# Changes to an antibody Fv against a BTB domain-containing protein

Target, a BTB domain-containing protein from Neognathae: MGGRVQISFPQHAAALLESLNLLRLEGKFCDVHVHVGGRIFPAHKSVLAAASPFFHDKLLLQDGARLLLPPAIDPDAFEGLLHLIYSGHGGGAGVPVGGSGGIL

Starting Fv, numbered sequentially along each chain: VH: EVQLLESGGGLVQPGGSLRLTCATSGFTLSDHGMSWVRQAPGKGLEWVSSYSSYSSLTYYADSVKGRFTISRDNSKSTLSLHMNSLRAEDSALYFCAKGGPFPKSPYAIDSWGQGTLVTVSS VL: DIQMTQSPSTLSASVGDRVTITCRASQSILGLLAWYQQKPGKAPKLLIYTASNLQSGVPSRFSGSGSGTEFTLTISSLQPDDFATYYCQHVLLYPLTFGQGTKVEIK

Here is the predicted structure of the unmutated complex.
């Protein structure tokens, strides 16, 4: 065995995001609490901002530990969005928000 | 008045390289998310790449990741797209696109350039 | 990735008709949807941002509605200047995908 060993991690980003998702679900190292329709979702500002220009701008504007989203947003749909952000897989059994007129 | 003027398009062989430049005026470039959006002849709009406003984060469509590099020079008021390893499917009209300013959201492209045409053919 | 699906692909209408174009997202986009108009040989132009807000300078016959995953663009009384291709785009998560477009043709 005389050659160099090449090590690659082709699923590195997905594996890292899955670990960050487990941390989120346990509430560990979270620096923001997102308030949606009376529910509270702990999360990592860096992950949200990196995934979303909406969160990027909101979190730059608000340097606090709390982010309040409009009450018309369905918390179940938002939970699905968090799973998508953290794993690349949409939030399972969540019903798409069906209401007309939801406002951010 | 906001102006976005793209240049640098042209005819190039497969595997070749081009640098697109967007000269901007009428706004502070660093306050805005900026994008490149392309349109192949007779086809729809396709998002290619974005440059975030203050954080200087860069994002790419999977189809161009590793081959294209977006850059911003605030002192020259220019946005650039360096395109390497060009393929026939990269042939399109390339638009420079401006989002809304911080602290407002770049939630929409509120200004578009006229586009610069890239043709990749053998 | 969030997929954006527009319908119809092509639509023929007469001047004065009410025209409705739909856009469906594969996941909730929190109302972060824009509508653009593009005429042949021209750059796109923003019509509607955040699902329902009319961009400055856009005629009031244009309106947008919807939330979550389903959105509509309405032209209340089609004018000769309105035949063009219309695109929706979500701006929630990268990649910031567009719909396939709806071409509006005047009979």
């Amino acid at each position: 065995m005389g050659g160099r060993v090449q090590i690659s991690f082709p699923q590195h980003a997905a594996a890292l995001l899955e670990s960050l998702n487990l941390l989120r679900l346990e509430g560990k190292f979270c620096d923001v609490h997102v308030h949606v329709g009376g529910r509270i979702f702990p999360a990592h500002k860096s992950v949200l901002a990196a995934a979303s220009p909406f969160f990027h701008d909101k979190l730059l504007l608000q340097d606090g530990a709390r982010l309040l989203l409009p009450p018309a947003i369905d918390p179940d749909a938002f939970e699905g969005l968090l799973h998508l952000i953290y794993s690349g897989h949409g939030g399972g059994a969540g019903v798409p928000v069906g209401g007309s007129g939801g406002i951010l | 008045e906001v102006q976005l003027l793209e240049s640098g398009g042209g005819l190039v062989q497969p595997g070749g390289s081009l640098r697109l430049t967007c000269a901007t005026s009428g706004f502070t470039l660093s306050d805005h998310g900026m994008s490149w959006v392309r349109q192949a002849p007779g086809k729809g709009l396709e998002w290619v790449s974005s440059y975030s406003s203050y954080s200087s984060l860069t994002y790419y469509a999977d189809s161009v990741k590793g081959r294209f590099t977006i850059s911003r020079d605030n002192s020259k008021s220019t946005l650039s797209l360096h395109m390497n390893s060009l393929r026939a499917e990269d042939s399109a009209l390339y638009f420079c696109a401006k989002g809304g300013p911080f602290p407002k959201s770049p939630y929409a492209i509120d200004s578009w350039g006229q586009g610069t045409l890239v043709t990749v053919s053998s | 990735d969030i997929q954006m699906t527009q319908s119809p692909s092509t639509l023929s209408a007469s001047v004065g008709d009410r025209v409705t174009i739909t856009c469906r997202a594969s996941q909730s986009i929190l109302g972060l949807l824009a509508w653009y108009q593009q005429k042949p040989g021209k750059a796109p132009k923003l019509l509607i941002y955040t699902a329902s807000n009319l961009q400055s300078g856009v005629p009031s016959r244009f309106s947008g509605s919807g939330s979550g995953t389903e959105f509509t663009l309405t032209i209340s009384s089609l004018q000769p200047d309105d035949f063009a291709t219309y695109y929706c785009q979500h701006v929630l998560l990268y990649p910031l995908t567009f719909g396939q477009g709806t071409k509006v043709e005047i009979k």

All structures and binding outcomes here were computed, and none was measured.

## CDR-H2, CDR-H3 and CDR-L1

Mutant 1 changed heavy serine 52 to histidine and light glutamine 27 to methionine, and predicted binding got better. Heavy Ser52 had only grazed target His56, whereas the histidine lay against it and target Pro53. Light Met27 kept glutamine's contact with target Leu84 and added target Leu81, greasy partners that suit methionine. The pose shifted, and neither change could be credited alone. Both entered the running best.

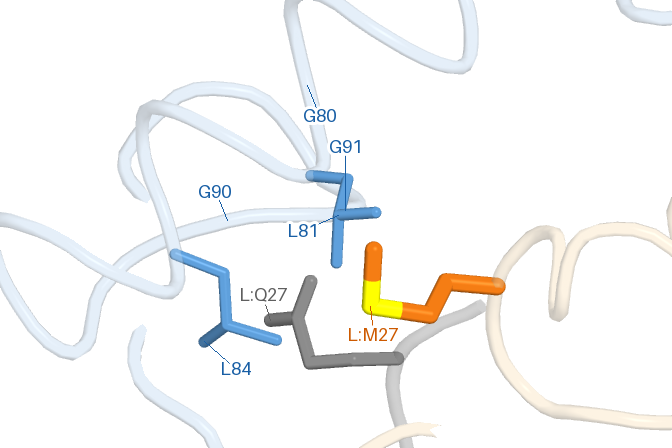
Light glutamine 27 to methionine near target Leu81 and Leu84, with the old side chain gray, the new one orange and target residues blue. Here and below, any dashes link polar atoms that lie close in one sampled model; the text goes by what most predictions agree on, which may be fewer bonds.

In mutant 2, the modelled affinity conferred by heavy proline 106 to serine and light leucine 30 to phenylalanine exceeded that of the running best. Heavy Pro106 had touched target Asp57, while the serine found no steady partner. Light Phe30 retained leucine's contacts with target Ile73, Phe78 and Leu81 and also reached target Ala77. The ring may have filled this hydrophobic patch better, although the changes were not separated and the pose moved again. Both were carried forward.

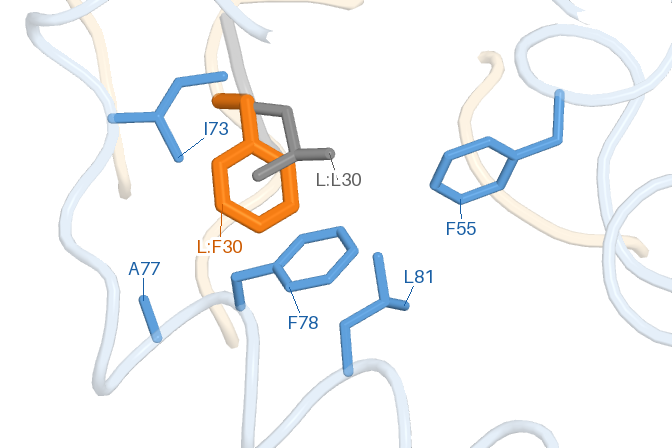
Light leucine 30 to phenylalanine among target Ile73, Ala77, Phe78 and Leu81.

## CDR-L3 and the loops along the target Pro53–Leu61 helix

Computed scoring placed mutant 3, light leucine 92 to tyrosine with light tyrosine 94 to histidine, far below the running best. Light Leu92 had touched target Leu81 and hydrogen-bonded through its backbone to target Ser52. Light Tyr94 had rested on target Pro53 and shared a backbone hydrogen bond with target Ala51. No reliable pose emerged to explain the loss, and both changes were dropped.

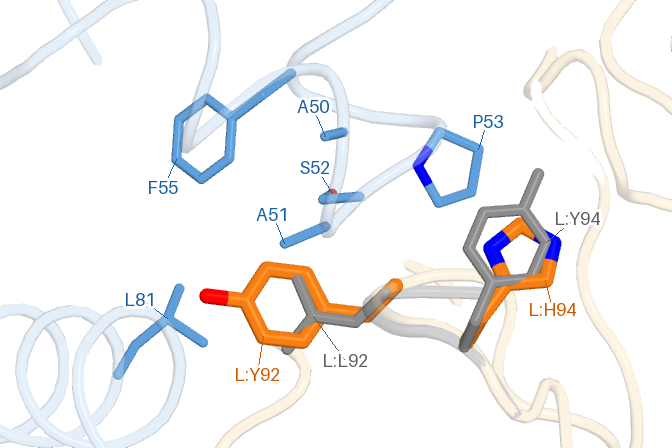
Light leucine 92 to tyrosine and light tyrosine 94 to histidine, overlaid on the earlier pose near target Ala51, Ser52, Pro53 and Leu81.

The complex with mutant 4, heavy proline 103 to asparagine, was predicted to be about as tight as with the running best. Proline's contact with target Leu61 faded to a graze, while others appeared, including a hydrogen bond from heavy Ser53 to target Asp57. Gains and losses may have balanced. Proline stayed.

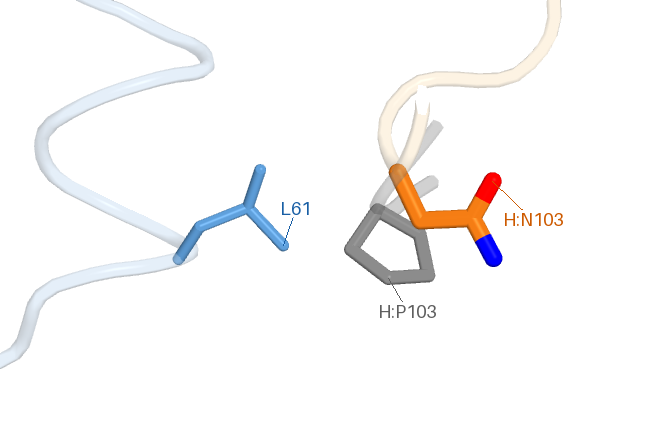
Heavy proline 103 to asparagine beside target Leu61.

Per the model, mutant 5, light leucine 32 to arginine, lowered affinity sharply. Leucine had lain against target Phe54, and the mutant could not be placed with confidence. A long, charged side chain probably fitted this nonpolar contact poorly, and it was not kept.

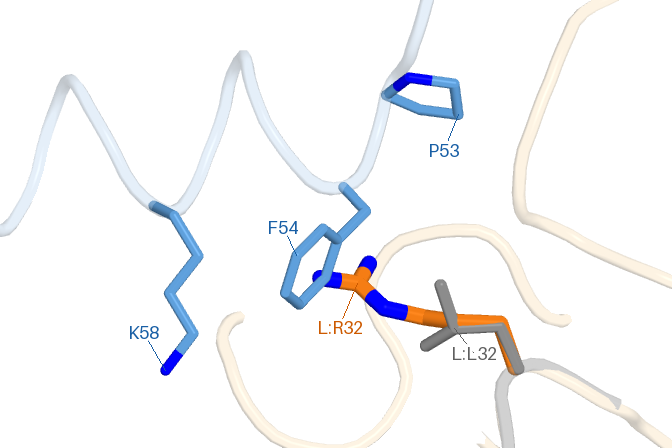
Light leucine 32 to arginine, overlaid on the earlier pose near target Pro53, Phe54 and Lys58.

When it came to mutant 6, light leucine 32 to alanine, predicted binding got worse. Alanine still touched target Phe54, now joined by light Leu92, but the backbone bond between light Tyr94 and target Ala51 disappeared. Together with the arginine result, this suggested a need for moderate hydrophobic bulk. Leucine remained.

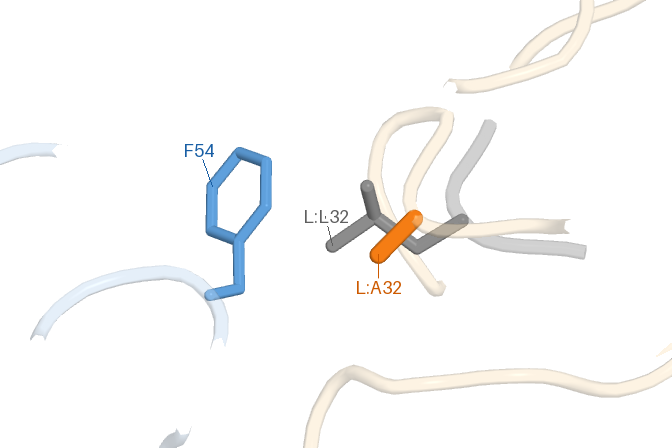
Light leucine 32 to alanine beside target Phe54.

## Target His56, Asp57 and their neighbours

In mutant 7, the expected affinity conferred by heavy tyrosine 54 to glycine exceeded that of the running best. Tyrosine had held no steady contact, and glycine merely brushed target Leu60. Elsewhere, backbone hydrogen bonds formed from heavy Ser105 to target Asp57 and from light Phe30 to target Leu104, and light Ser67 met target Ile103. Removing an idle ring, or freeing the backbone, may have let the loops settle. This became the running best.

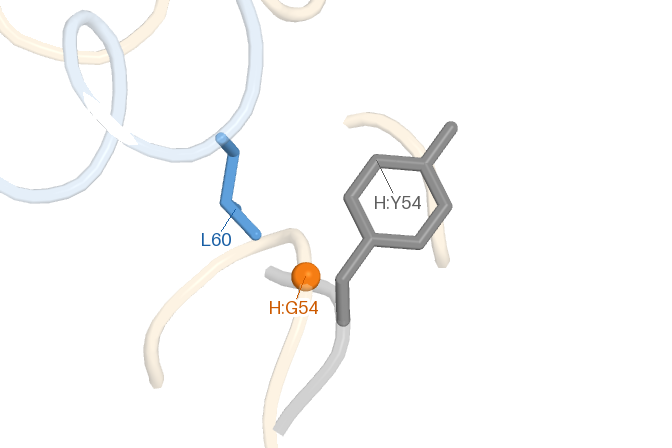
Heavy tyrosine 54 to glycine near target Leu60.

Computed scoring put mutant 8, heavy leucine 57 to glutamine with heavy proline 103 to leucine, far below the running best. Heavy Gln57 still met target His56, and heavy Leu103 touched target Asp57 as well as Leu61. However, hydrogen bonds from heavy Tyr59 to target Ala50 and from the heavy Ser105 backbone to target Asp57 were lost, which may explain the drop. Neither change was kept.

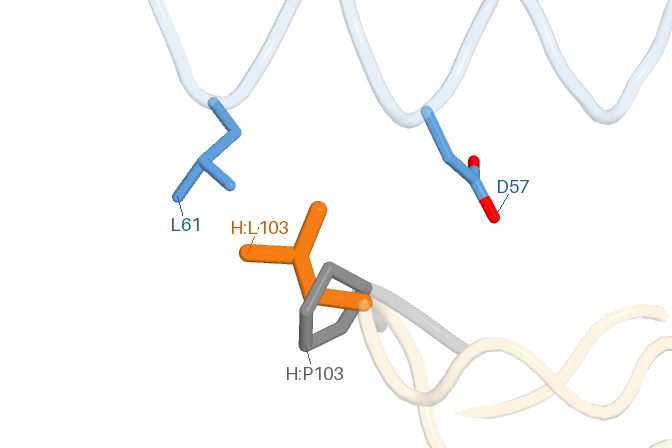
Heavy proline 103 to leucine near target Asp57 and Leu61.

The complex with mutant 9, heavy leucine 57 to asparagine, was predicted to be much looser than with the running best. Contact with target His56 persisted, but heavy Ser105 lost its hydrogen bonds to target Asp57, and heavy Ser106 left target Pro53. A polar amide perhaps seated against the histidine ring less well than leucine, unsettling CDR-H3. Leucine was retained.

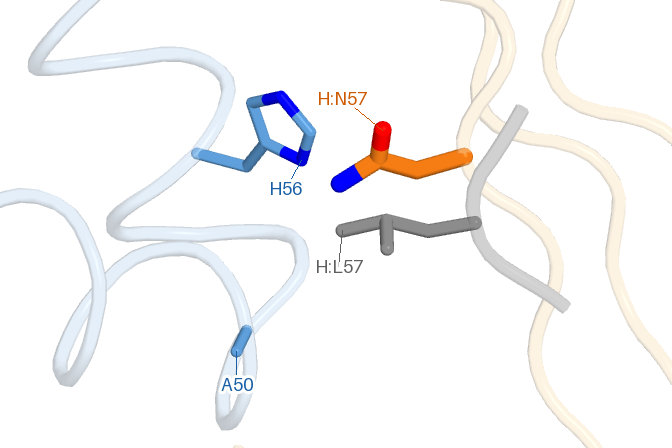
Heavy leucine 57 to asparagine near target Ala50 and His56.

Per the model, mutant 10, heavy serine 105 to valine with light tyrosine 94 to aspartate, greatly lowered affinity. Valine, lacking a hydroxyl, traded hydrogen bonds to target Asp57 for contact with target Phe54. Aspartate only skimmed target Ala51 and Pro53, where tyrosine had bonded and packed. Either loss could have mattered, and the pair was discarded.

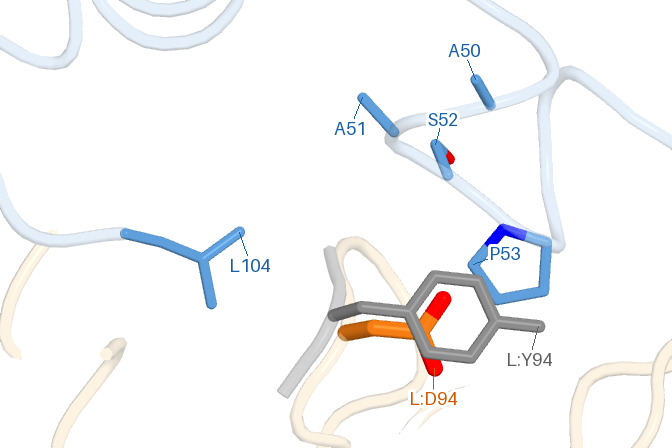
Light tyrosine 94 to aspartate near target Ala51, Ser52 and Pro53.

With mutant 11, heavy proline 103 to leucine alone, predicted binding got worse. Leucine preserved the contact with target Leu61, but heavy Ser105 no longer bonded to target Asp57. Since asparagine had been tolerated, leucine's shape or greasiness seemed a likelier cause than the missing proline ring. The steeper fall of mutant 8 implied an added cost from heavy Gln57. Proline stayed.

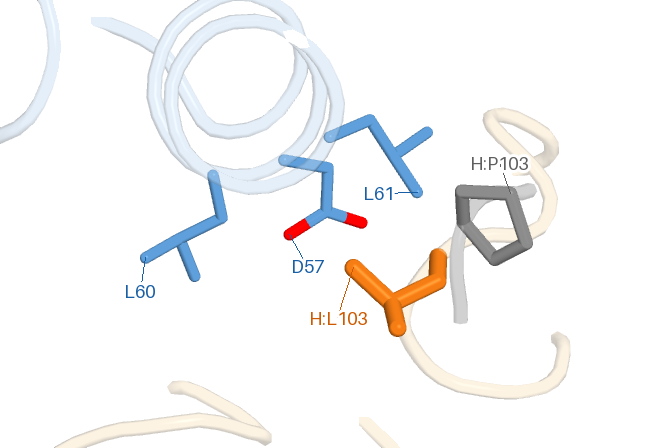
Heavy proline 103 to leucine near target Asp57, Leu60 and Leu61.

In mutant 12, the modelled affinity conferred by heavy serine 106 to isoleucine trailed that of the running best. By this stage serine touched target Pro53 and bonded through its backbone to target Asp57. Isoleucine made no lasting contact, and heavy Ser105 also released target Asp57. The branched side chain may have distorted the loop, and it was dropped.

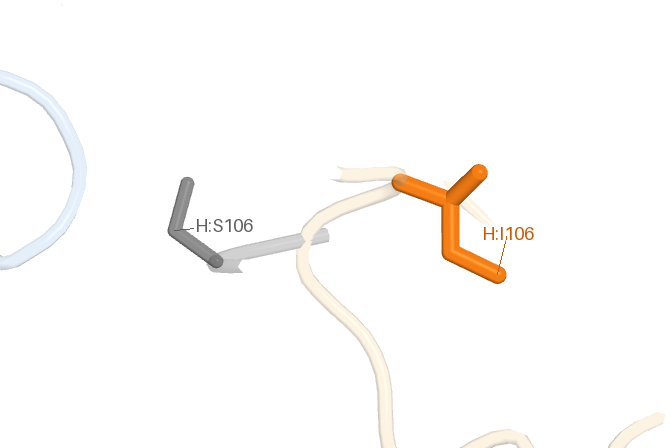
Heavy serine 106 to isoleucine, with the old binder overlaid on the new pose and no target residue close enough to draw.

## The light-chain contacts and the heavy loops alongside

Computed scoring placed mutant 13, heavy leucine 57 to phenylalanine with light glycine 31 to methionine, far below the running best. Phenylalanine kept the contact with target His56. Light Gly31 had brushed target Gly102 and Ile103, whereas methionine had no stable partner. Light Phe30 lost target Leu104, and heavy Tyr59 lost its bond to target Ala50. Added bulk at either site may have displaced a neighbour, and neither change was kept.

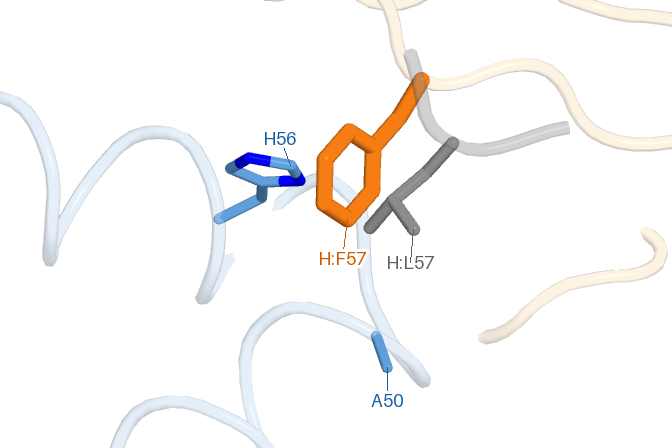
Heavy leucine 57 to phenylalanine near target Ala50 and His56.

The complex with mutant 14, light methionine 27 to serine and light tyrosine 94 to alanine, was expected to be looser than with the running best. Serine gave up target Leu81 and Leu84. Alanine kept the backbone bond to target Ala51 but lost target Pro53. The pose shifted, and new contacts from heavy Tyr59 apparently did not repay the lost packing. The running best stood.

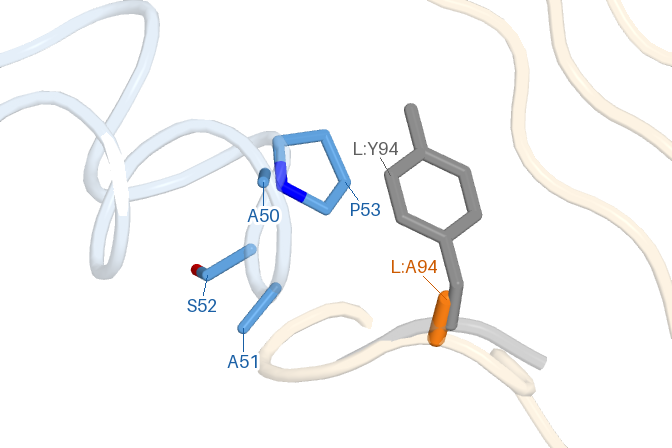
Light tyrosine 94 to alanine near target Ala51 and Pro53.

Per the model, mutant 15, heavy serine 105 to aspartate with light leucine 93 to glutamine, lowered affinity steeply. Heavy Ser105 had bonded to target Asp57, which another carboxylate could repel. Light Leu93 had nestled among target Ala51, Ser52, Leu81, Leu84 and Ile85, a mostly nonpolar site ill suited to an amide. Without a trustworthy pose, both explanations remained inferences. The pair was dropped.

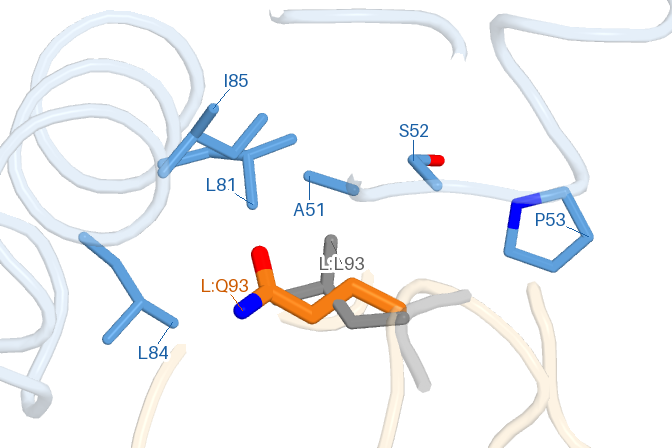
Light leucine 93 to glutamine near target Ala51, Leu81, Leu84 and Ile85.

When it came to mutant 16, heavy histidine 52 back to serine with light phenylalanine 30 to tyrosine, predicted binding got much worse. Heavy His52 had hydrogen-bonded to target His56 and Asp57, probably beyond serine's reach. Tyrosine added a hydroxyl where light Phe30 had met hydrophobic target Ile73, Phe78 and Leu81. The model found no dependable pose, the changes could not be separated, and neither was kept.

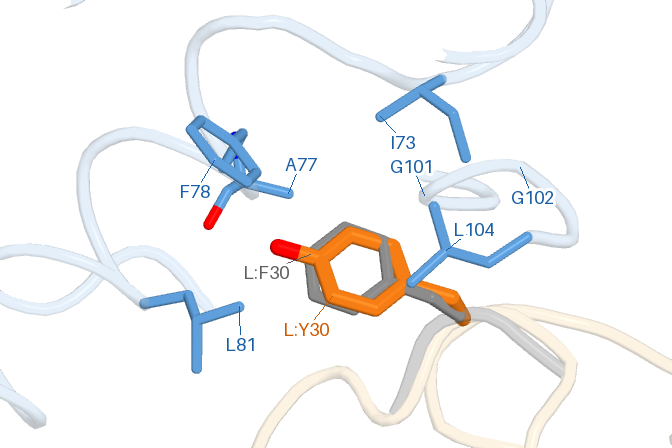
Light phenylalanine 30 to tyrosine, overlaid on the earlier pose near target Ile73, Phe78, Leu81 and Leu104.

## The whole interface

Mutant 7 was the overall best, with predicted binding far better than the start. It carried heavy His52, Gly54 and Ser106, and light Met27 and Phe30.

Final Fv: VH: EVQLLESGGGLVQPGGSLRLTCATSGFTLSDHGMSWVRQAPGKGLEWVSSYHSGSSLTYYADSVKGRFTISRDNSKSTLSLHMNSLRAEDSALYFCAKGGPFPKSSYAIDSWGQGTLVTVSS VL: DIQMTQSPSTLSASVGDRVTITCRASMSIFGLLAWYQQKPGKAPKLLIYTASNLQSGVPSRFSGSGSGTEFTLTISSLQPDDFATYYCQHVLLYPLTFGQGTKVEIK

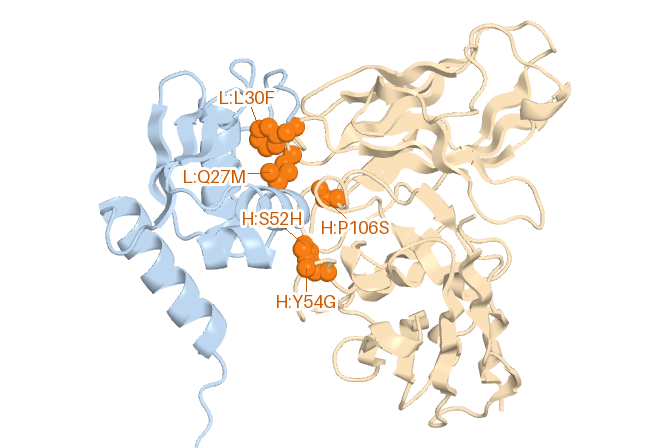
The final complex, with the target pale blue, the binder pale orange and side chains that differ from the start as orange spheres.

On the light chain, the predictions favored hydrophobic side chains: Met27, Phe30 and Leu93 around target Leu81, and a medium-sized Leu32 against target Phe54. They also favored keeping light Leu92 and Tyr94, which combined packing with backbone bonds to target Ser52 and Ala51. Of these positions, only light 32 was tested alone.

On the heavy chain, they favored hydrogen bonding to target Asp57 from His52 and the small Ser105 and Ser106. They also favored glycine at heavy 54 and heavy Leu57 against target His56, while heavy 103 accepted proline or asparagine. They argued against charge or polarity at the main hydrophobic contacts, trimming side chains that packed well, and bulky changes at heavy 103 or 106 that cost CDR-H3 hydrogen bonds to target Asp57.